# Mutating a minibinder against a Rhodovibrio universal stress protein

A phenylalanine on the last strand of the target, a universal stress protein from Rhodovibrio, marks the center of this site. The starting minibinder, 69 residues long, pairs its second strand with that strand and lays its second helix against a neighboring target helix.

Target sequence: MFDKILVPIDTAHESSYKKALPLAAEEARHHGASLTVMTVIPDVEPVRADRIEPEDEQKRLDAILRDYGPTDMQVETVIERGDSVHKTIRAKAEQLGCDLIVMNSHHPELKDYVLGSNASQVVHHAKCSVFVVR

Starting binder sequence: VSEEEIEEAKRILRKYAEEHGVEASEEEIESLAIGLAGFRRFAREHGYIITDLRLEDGKLVAEIYERRR

Structure prediction before any mutation:
Amino acid sequence: MFDKILVPIDTAHESSYKKALPLAAEEARHHGASLTVMTVIPDVEPVRADRIEPEDEQKRLDAILRDYGPTDMQVETVIERGDSVHKTIRAKAEQLGCDLIVMNSHHPELKDYVLGSNASQVVHHAKCSVFVVR
Amino acid sequence: VSEEEIEEAKRILRKYAEEHGVEASEEEIESLAIGLAGFRRFAREHGYIITDLRLEDGKLVAEIYERRR
């Protein structure tokens, strides 16, 4: 029985949440679990023109939840700044005591298997169950 | 998910554990089977293929892939 479900998403890529959010909502519904959606924003130099601010990311996240999130349960959100997406995801799951991660393994390219994707790294290092959607 | 789907998921998990020499209590199997049953139903309803299933240290890793047309 899963009690705490974490859904890491990339707000810039619909494929990262299009399937993962509905799946996680169904699992949360089946288990009566809490659902937390998280995104990781890059920890980059403040002067970069493409720097993402948490306030803007929260607006994107709210819009995504409005369109793809469940409406029959409360969904928590987390925005975390980090320079390693998979390590940030793992650390947050551990901090929150999550027992399931539901995530997408989409890669804009066809493959990045030489080093592995964030999903591959999460699967390899996570201390909890992981459901992967491609 | 139906009770039938949960029992099928339990059979899958028990078979996996036996084939790979994985230790899993009945409580762990029952808990994980509910999640796996939901995952399998989601895949079926959307025409997805389950491409990976592993059980390790009481953890379930499952993966689905969208069937292309």
């Amino acid at each position: 029985m899963f009690d705490k479900i974490l859904v890491p998403i990339d707000t810039a890529h619909e494929s990262s949440y299009k399937k993962a959010l509905p799946l996680a909502a169904e699992e949360a519904r089946h288990h009566g679990a809490s659902l937390t959606v998280m995104t990781v924003i890059p920890d980059v130099e403040p002067v970069r023109a493409d720097r993402i601010e948490p306030e803007d990311e929260q607006k994107r996240l709210d819009a995504i939840l409005r369109d793809y999130g469940p409406t029959d349960m409360q969904v928590e959100t987390v925005i975390e700044r980090g320079d390693s997406v998979h390590k940030t995801i793992r650390a947050k799951a551990e901090q929150l005591g999550c027992d399931l991660i539901v995530m997408n393994s989409h890669h804009p390219e066809l493959k990045d298997y030489v080093l592995g994707s964030n999903a591959s790294q999460v699967v390899h290092h996570a201390k909890c169950s992981v459901f992967v959607v491609r | 998910v139906s009770e039938e789907e949960i029992e099928e998921a339990k059979r899958i998990l028990r078979k996996y554990a036996e084939e790979h020499g994985v230790e899993a209590s009945e409580e762990e199997i029952e808990s994980l089977a509910i999640g796996l049953a939901g995952f399998r139903r989601f895949a079926r309803e959307h025409g997805y293929i389950i491409t990976d299933l592993r059980l390790e240290d009481g953890k379930l890793v499952a993966e689905i892939y969208e069937r292309r047309r």

Every structure and binding outcome here is a computer prediction, not a measurement. Each trial mutates the working design, the best binder so far, and is judged against it.

## Phenylalanine 39 to methionine, glutamate 63 to arginine

The binder's helical Phe39 rests on target Leu23 and Phe131, while its strand residue Glu63 forms a salt bridge with target Arg134. True or false: these mutations would cost predicted binding?

True, and the variant has no reliable pose. Placing one arginine opposite another may cause repulsion, but the methionine could also contribute. The starting design stays.

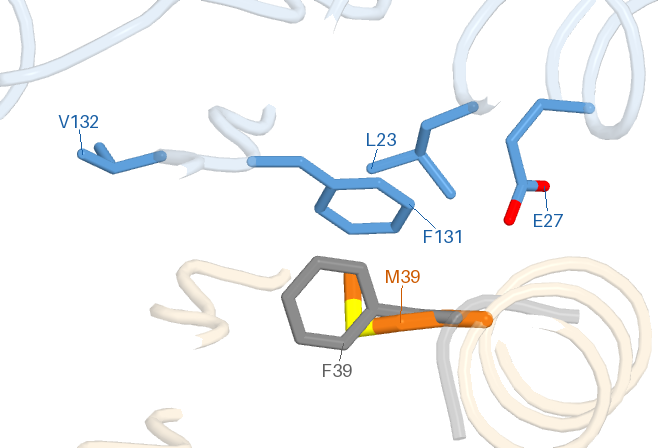
Phenylalanine 39 to methionine near target Leu23 and Phe131, with the old side chain gray, the new one orange and target residues blue. In every panel, a dashed line is a polar contact in that particular model; some don't hold up in repeat predictions, and the text doesn't count them.

## Valine 1 to threonine, valine 61 to glutamate, alanine 62 to isoleucine

The binder's N-terminal Val1 touches target His30. On the pairing strand, Val61 meets target Val123, and Ala62 lies against target Phe131. Is this set expected to enhance or reduce affinity?

It is expected to reduce affinity sharply, and it is dropped. The model cannot place the variant with confidence. A charge on a nonpolar patch and extra bulk beside the aromatic ring are both plausible causes.

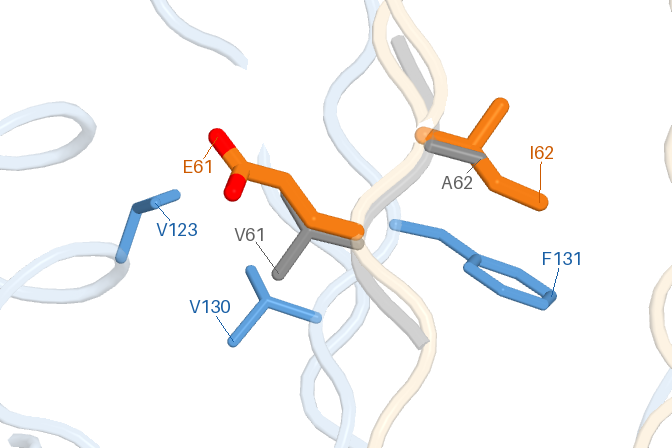
Alanine 62 to isoleucine and valine 61 to glutamate, overlaid on the earlier pose, with target Val123, Val130 and Phe131.

## Serine 31 to glycine

Ser31, in the binder's second helix, hydrogen-bonds to the backbone of target Met1 through both its side chain and its backbone. Where does the glycine variant land relative to the working design?

It is predicted to be on par, and it is not adopted. The backbone bond survives, suggesting that the hydroxyl adds little.

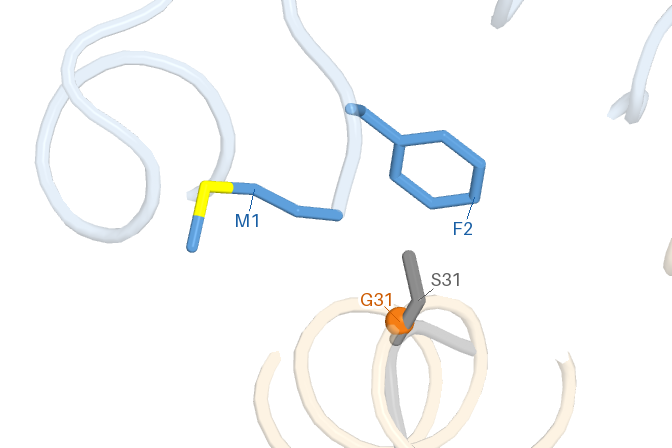
Serine 31 to glycine beside target Met1 and Phe2.

## Glycine 38 to valine

Gly38, in the same binder helix, only grazes target Glu27 and His30. Do the predictions advise avoiding valine here?

No, it boosts predicted binding greatly and joins the working design. Val38 nestles against target Glu26, Glu27 and His30, probably filling a gap between the helices. Even charged residues offer carbon stems for a nonpolar group to rest on.

Contacts also appear elsewhere: binder Ile34 reaches target Met1, and the backbones of binder Gly35 and Glu66 hydrogen-bond to target His31 and Arg134, respectively.

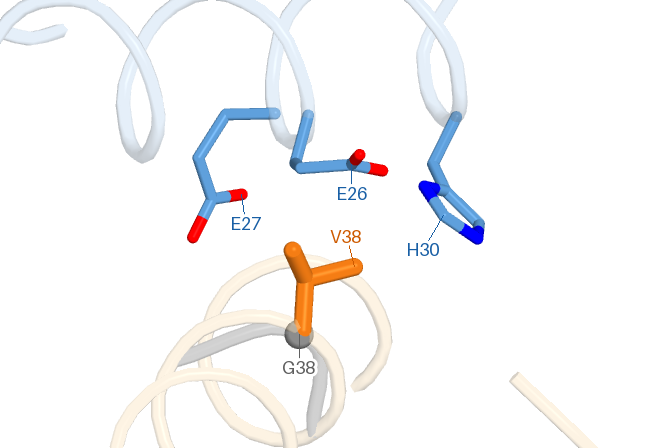
Glycine 38 to valine with target Glu26, Glu27 and His30.

## Lysine 59 to arginine, alanine 62 to valine

On the binder's pairing strand, Lys59 lies along target Lys127 and Cys128. Ala62 hydrogen-bonds to the backbone of target Val130 and Val132, beside Phe131. True or false: this pair would weaken modelled binding?

True, so it is set aside. Arg59 adds hydrogen bonds to the backbone of target Val123, Ala126 and Cys128, and Val62 keeps alanine's contacts. The contacts alone do not explain the loss.

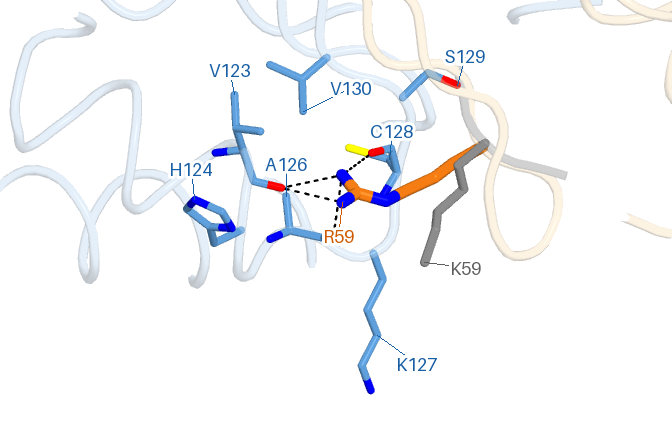
Lysine 59 to arginine with target Val123, Ala126, Lys127 and Cys128.

## Lysine 59 to arginine, alanine 62 to leucine, glutamate 66 to alanine

Binder Lys59 and Ala62 sit as before. Further along the strand, Glu66 forms a salt bridge with target Lys19 and a backbone bond with target Arg134. Should we expect affinity to rise or fall?

It is expected to fall, and the working design stands. Arg59 bonds to the backbone of target Val123 and Cys128, and Leu62 still meets target Phe131. Ala66 touches target Lys19 but loses both polar links. That loss or crowding at position 62 could be responsible.

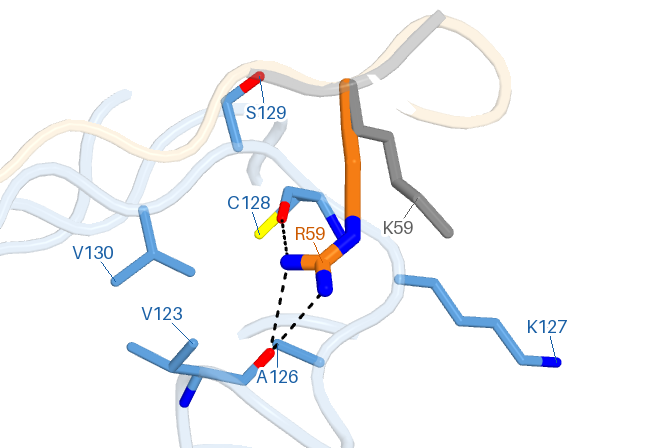
Lysine 59 to arginine beside target Val123, Lys127 and Cys128.

## Leucine 53 to methionine, arginine 68 to proline

Leu53, on the binder's first strand, has no lasting target contact, while Arg68 in its tail forms a salt bridge with target Asp112. Where does this variant rank?

It comes out level in the predictions and is not kept. Neither new residue holds onto the target, so this peripheral salt bridge appears dispensable.

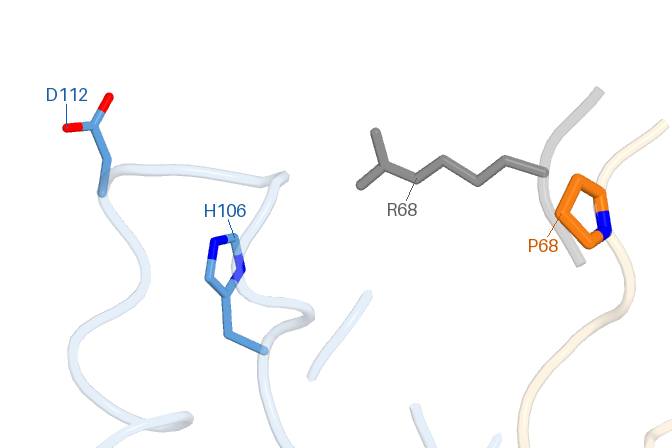
Arginine 68 to proline near target His106 and Asp112.

## Serine 31 to glutamate, leucine 60 to phenylalanine, glutamate 66 to proline

Binder Ser31 bonds to target Met1, and Glu66 links to target Lys19 and Arg134. Leu60, on the pairing strand, leans on target Phe131. Is this a combination to avoid?

Yes, predicted binding drops steeply, and it is discarded. Glu31 loses the backbone-to-backbone bond, and Pro66 touches target Arg134 without either of glutamate's polar links. Phe60 keeps leucine's contacts, though its ring may crowd target Phe131. The blame cannot be assigned to one mutation.

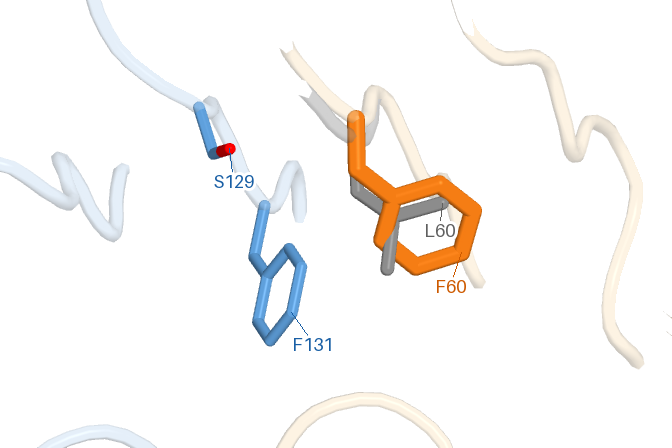
Leucine 60 to phenylalanine with target Ser129 and Phe131.

## Alanine 62 to valine

The methyl group of binder Ala62 faces target Phe131 from the middle of the paired strand. True or false: valine alone would cost predicted binding?

True, and alanine stays. Val62 retains the local contacts, but binder Glu63 no longer rests against target Arg134, and binder Glu66 loses its backbone bond to that residue. A larger side chain probably nudges the strand out of place, which fits the losses in the earlier trials carrying valine, leucine or isoleucine here.

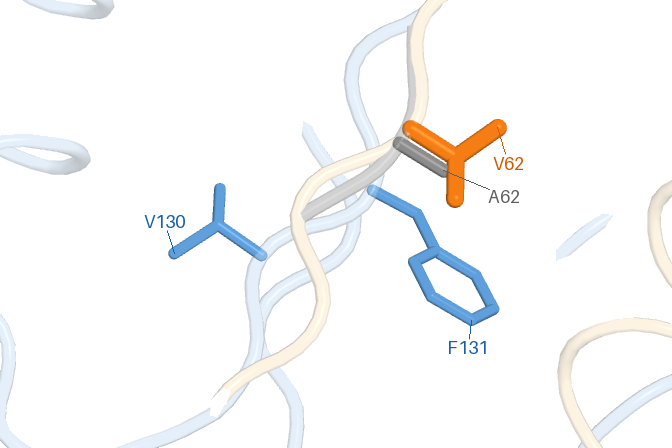
Alanine 62 to valine with target Val130 and Phe131.

## Isoleucine 34 to tyrosine, isoleucine 64 to valine, tyrosine 65 to methionine

The binder's helical Ile34 touches target Met1 and His31. On its strand, Ile64 meets target Val133, and Tyr65 contacts target Asp112 and Arg134. Are these mutations expected to be affinity-enhancing or affinity-reducing?

They are expected to be neither, and none is retained. Tyr34 adds contact and a hydrogen bond with target His30, and Val64 preserves the pairing. Met65 only brushes target Arg134, and hydrogen bonds from the backbones of binder Val1, Gly35 and Glu66 disappear. Gains and losses may cancel.

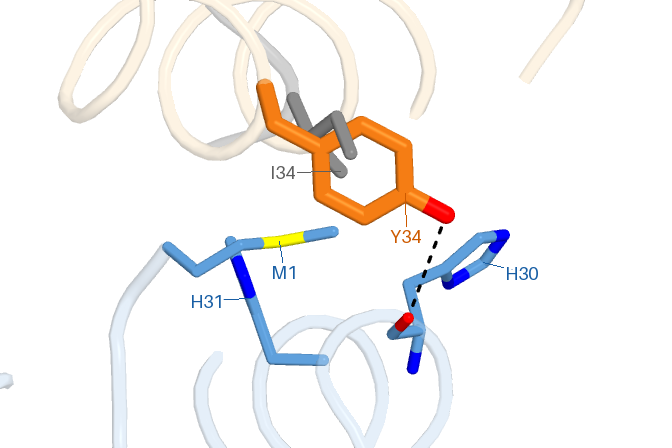
Isoleucine 34 to tyrosine with target Met1, His30 and His31.

## Glutamate 63 to aspartate, tyrosine 65 to aspartate, arginine 68 to leucine

Binder Glu63 pairs with target Arg134, while binder Tyr65 and Arg68 make polar contacts with target Asp112. Does this variant land above or below the working design?

It is predicted to land below and is rejected. Asp63 keeps the salt bridge but no longer lies along the arginine, and Leu68 makes no lasting contact. Asp65 sits close to target Asp112, so repulsion between like charges is a likely contributor.

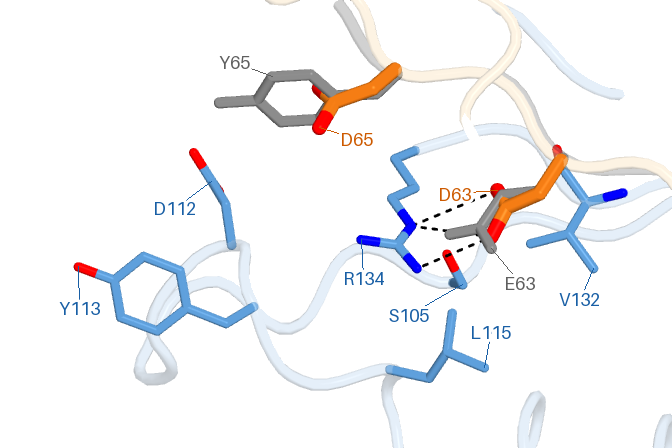
Glutamate 63 to aspartate and tyrosine 65 to aspartate, with target Asp112, Val132 and Arg134.

## Glutamate 30 to alanine, phenylalanine 42 to tryptophan, tyrosine 48 to methionine

In the binder's second helix, Glu30 has no stable target contact and Phe42 covers target Pro22 and Leu23. Tyr48, on its first strand, touches target Lys19. Should these mutations be avoided?

Not necessarily; they are predicted to be neutral, though they are not carried forward. Trp42 spans target Lys19, Leu23 and Glu26, Met48 still meets Lys19, and Ala30 stays clear. Any benefit from the larger ring may be offset elsewhere, as binder Glu66 loses its backbone bond.

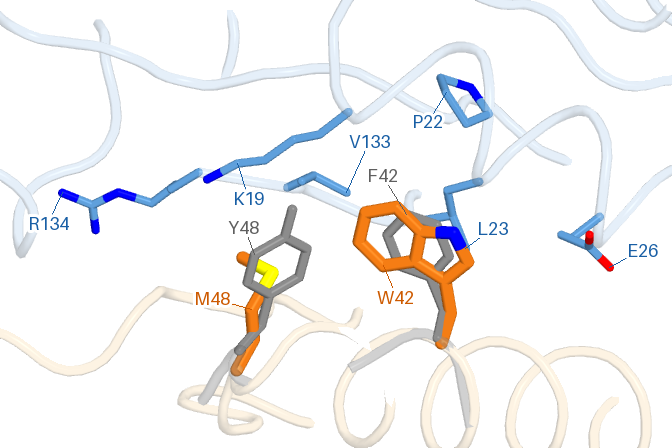
Phenylalanine 42 to tryptophan and tyrosine 48 to methionine, with target Lys19, Pro22, Leu23 and Glu26.

## Phenylalanine 42 to tryptophan, tyrosine 65 to glutamate

Binder Phe42 rests on target Pro22 and Leu23, and binder Tyr65 hydrogen-bonds to target Asp112 while touching Arg134. True or false: the model would show binding lost?

False; predicted binding improves, and both mutations enter the working design. Trp42 covers target Leu23 and Glu26, and Glu65 lies against target Arg134, although binder Glu66 again loses its backbone bond.

Glutamate, being longer than aspartate, may reach the positive arginine while avoiding target Asp112. Neither mutation is tested alone, so the credit is uncertain.

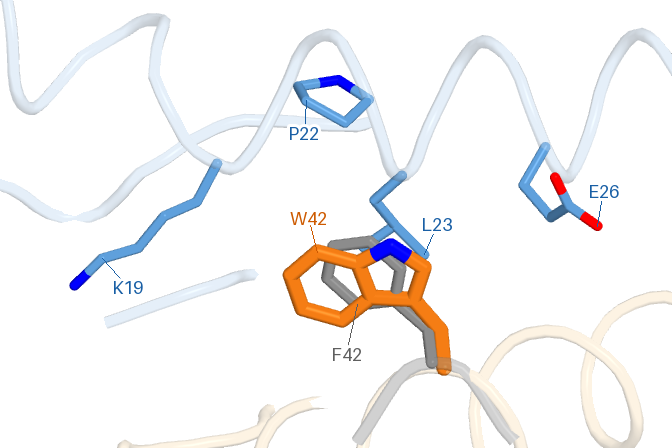
Phenylalanine 42 to tryptophan with target Pro22, Leu23 and Glu26.

## Valine 1 to isoleucine, phenylalanine 39 to leucine, glutamate 66 to proline

Binder Val1 contacts target His30, Phe39 sits on target Leu23 and Phe131, and Glu66 retains its salt bridge to target Lys19. Is affinity expected to strengthen or weaken?

It is expected to strengthen, and all three are carried forward. Ile1 still touches target His30 but loses a hydrogen bond, Leu39 keeps phenylalanine's contacts, and Pro66 only skims target Arg134.

The contacts do not account for the gain, though leucine may fit the nonpolar patch more comfortably. Proline 66 also appeared in a steep loss, so its own effect remains unclear.

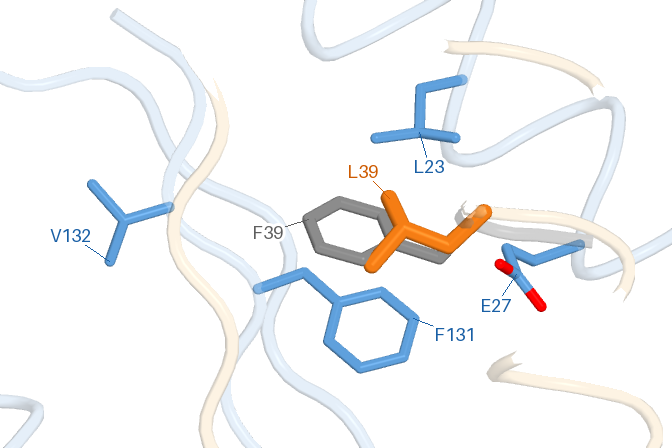
Phenylalanine 39 to leucine with target Leu23, Glu27 and Phe131.

## Isoleucine 1 to serine, lysine 59 to glutamine, valine 61 to methionine

Binder Ile1 touches target His30, Lys59 bonds to the backbone of target Ala126, and Val61 meets target Val123. Where does this variant stand against the working design?

The prediction is a tie, so nothing changes. Ser1 lets go of the target, Gln59 bonds to the backbone of target Lys127 instead, and Met61 also reaches target Val130. The strand seems to tolerate substitutes that preserve polar character at 59 and nonpolar character at 61.

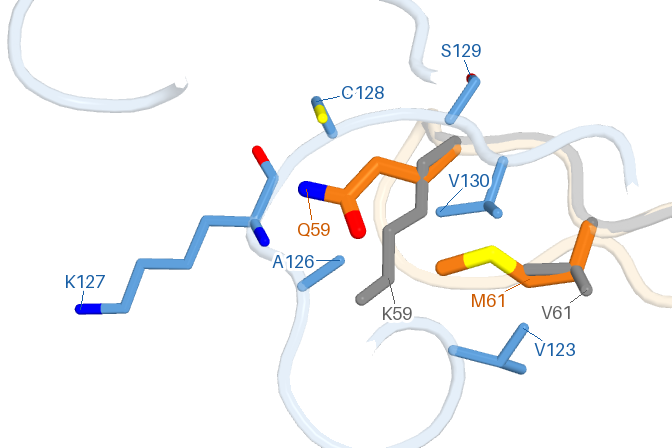
Lysine 59 to glutamine and valine 61 to methionine, with target Val123, Ala126, Lys127 and Val130.

## Tyrosine 48 to histidine

Tyr48, on the binder's first strand, now lies against target Lys19 and Val133. Is histidine best avoided?

Not necessarily; modelled binding holds steady, and tyrosine remains. His48 hydrogen-bonds to target Lys19 but leaves Val133, which binder Trp42 now touches. Binder Pro66 also settles against target Arg134. These shifts may make up for the smaller ring.

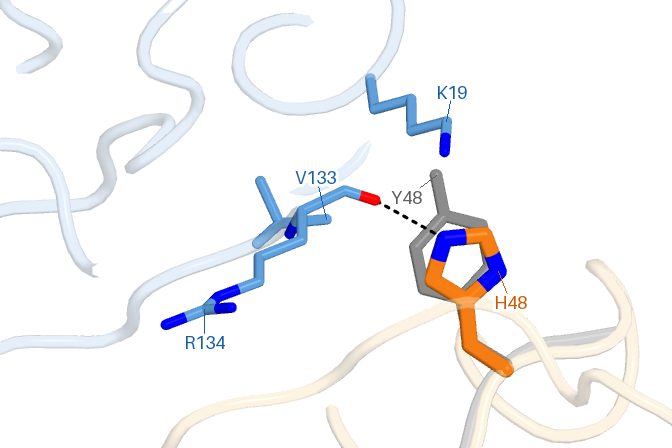
Tyrosine 48 to histidine with target Lys19, Val133 and Arg134.

## Isoleucine 1 to arginine

Ile1, at the binder's N-terminus, rests on target His30. True or false: arginine would cost predicted binding?

False; predicted binding is retained, and the working design is unchanged. Arg1 makes only glancing contact with target His30, suggesting that this terminal position contributes little.

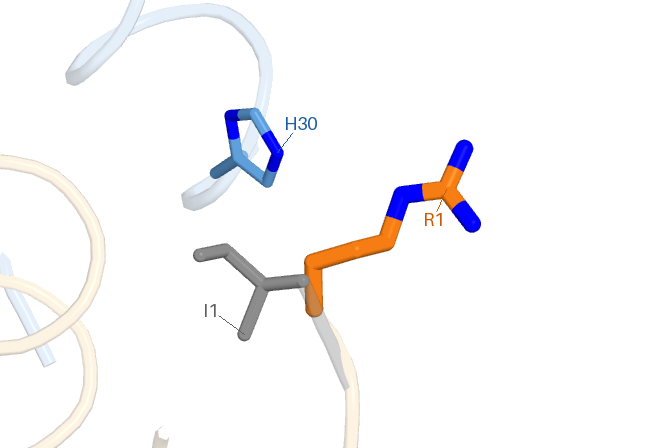
Isoleucine 1 to arginine beside target His30.

## What does this target want from a binder?

The best design overall carries valine 1 to isoleucine, glycine 38 to valine, phenylalanine 39 to leucine, phenylalanine 42 to tryptophan, tyrosine 65 to glutamate and glutamate 66 to proline. It is predicted to bind far better than the start, with a confidently modelled interface.

Final binder sequence: ISEEEIEEAKRILRKYAEEHGVEASEEEIESLAIGLAVLRRWAREHGYIITDLRLEDGKLVAEIEPRRR

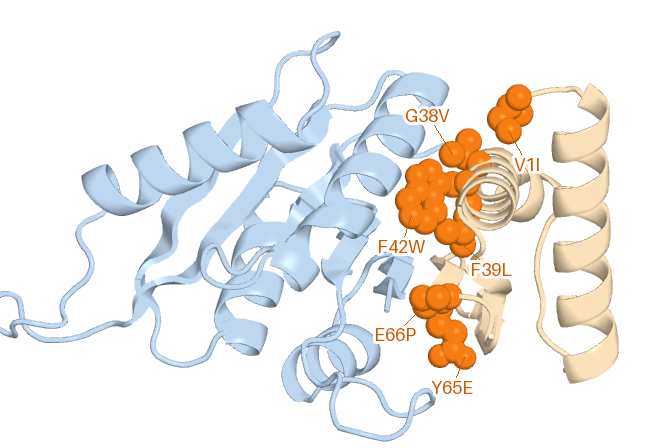
The final complex, with the target pale blue, the binder pale orange and the side chains that differ from the start as orange spheres.

The predictions favor a binder strand whose positions 60, 62 and 64 pair with the target backbone from Ser129 to Arg134. It does best with a small alanine at 62, facing target Phe131, and nonpolar residues at 60, 61 and 64. Glutamates at 63 and 65 both form salt bridges with target Arg134 in the final model.

On the binder's helix, the clearest predicted gain comes from valine at 38, against target Glu26, Glu27 and His30. Leucine at 39 and tryptophan at 42 cover target Leu23, though each succeeds only alongside other mutations. Binder positions 1, 48 and 68 appear forgiving.

The predictions argue most directly against leaving glycine at 38 or enlarging position 62. Combined mutations also suggest avoiding a bulky ring at 60, a charge at 61, a positive residue at 63 and aspartate at 65, next to target Asp112.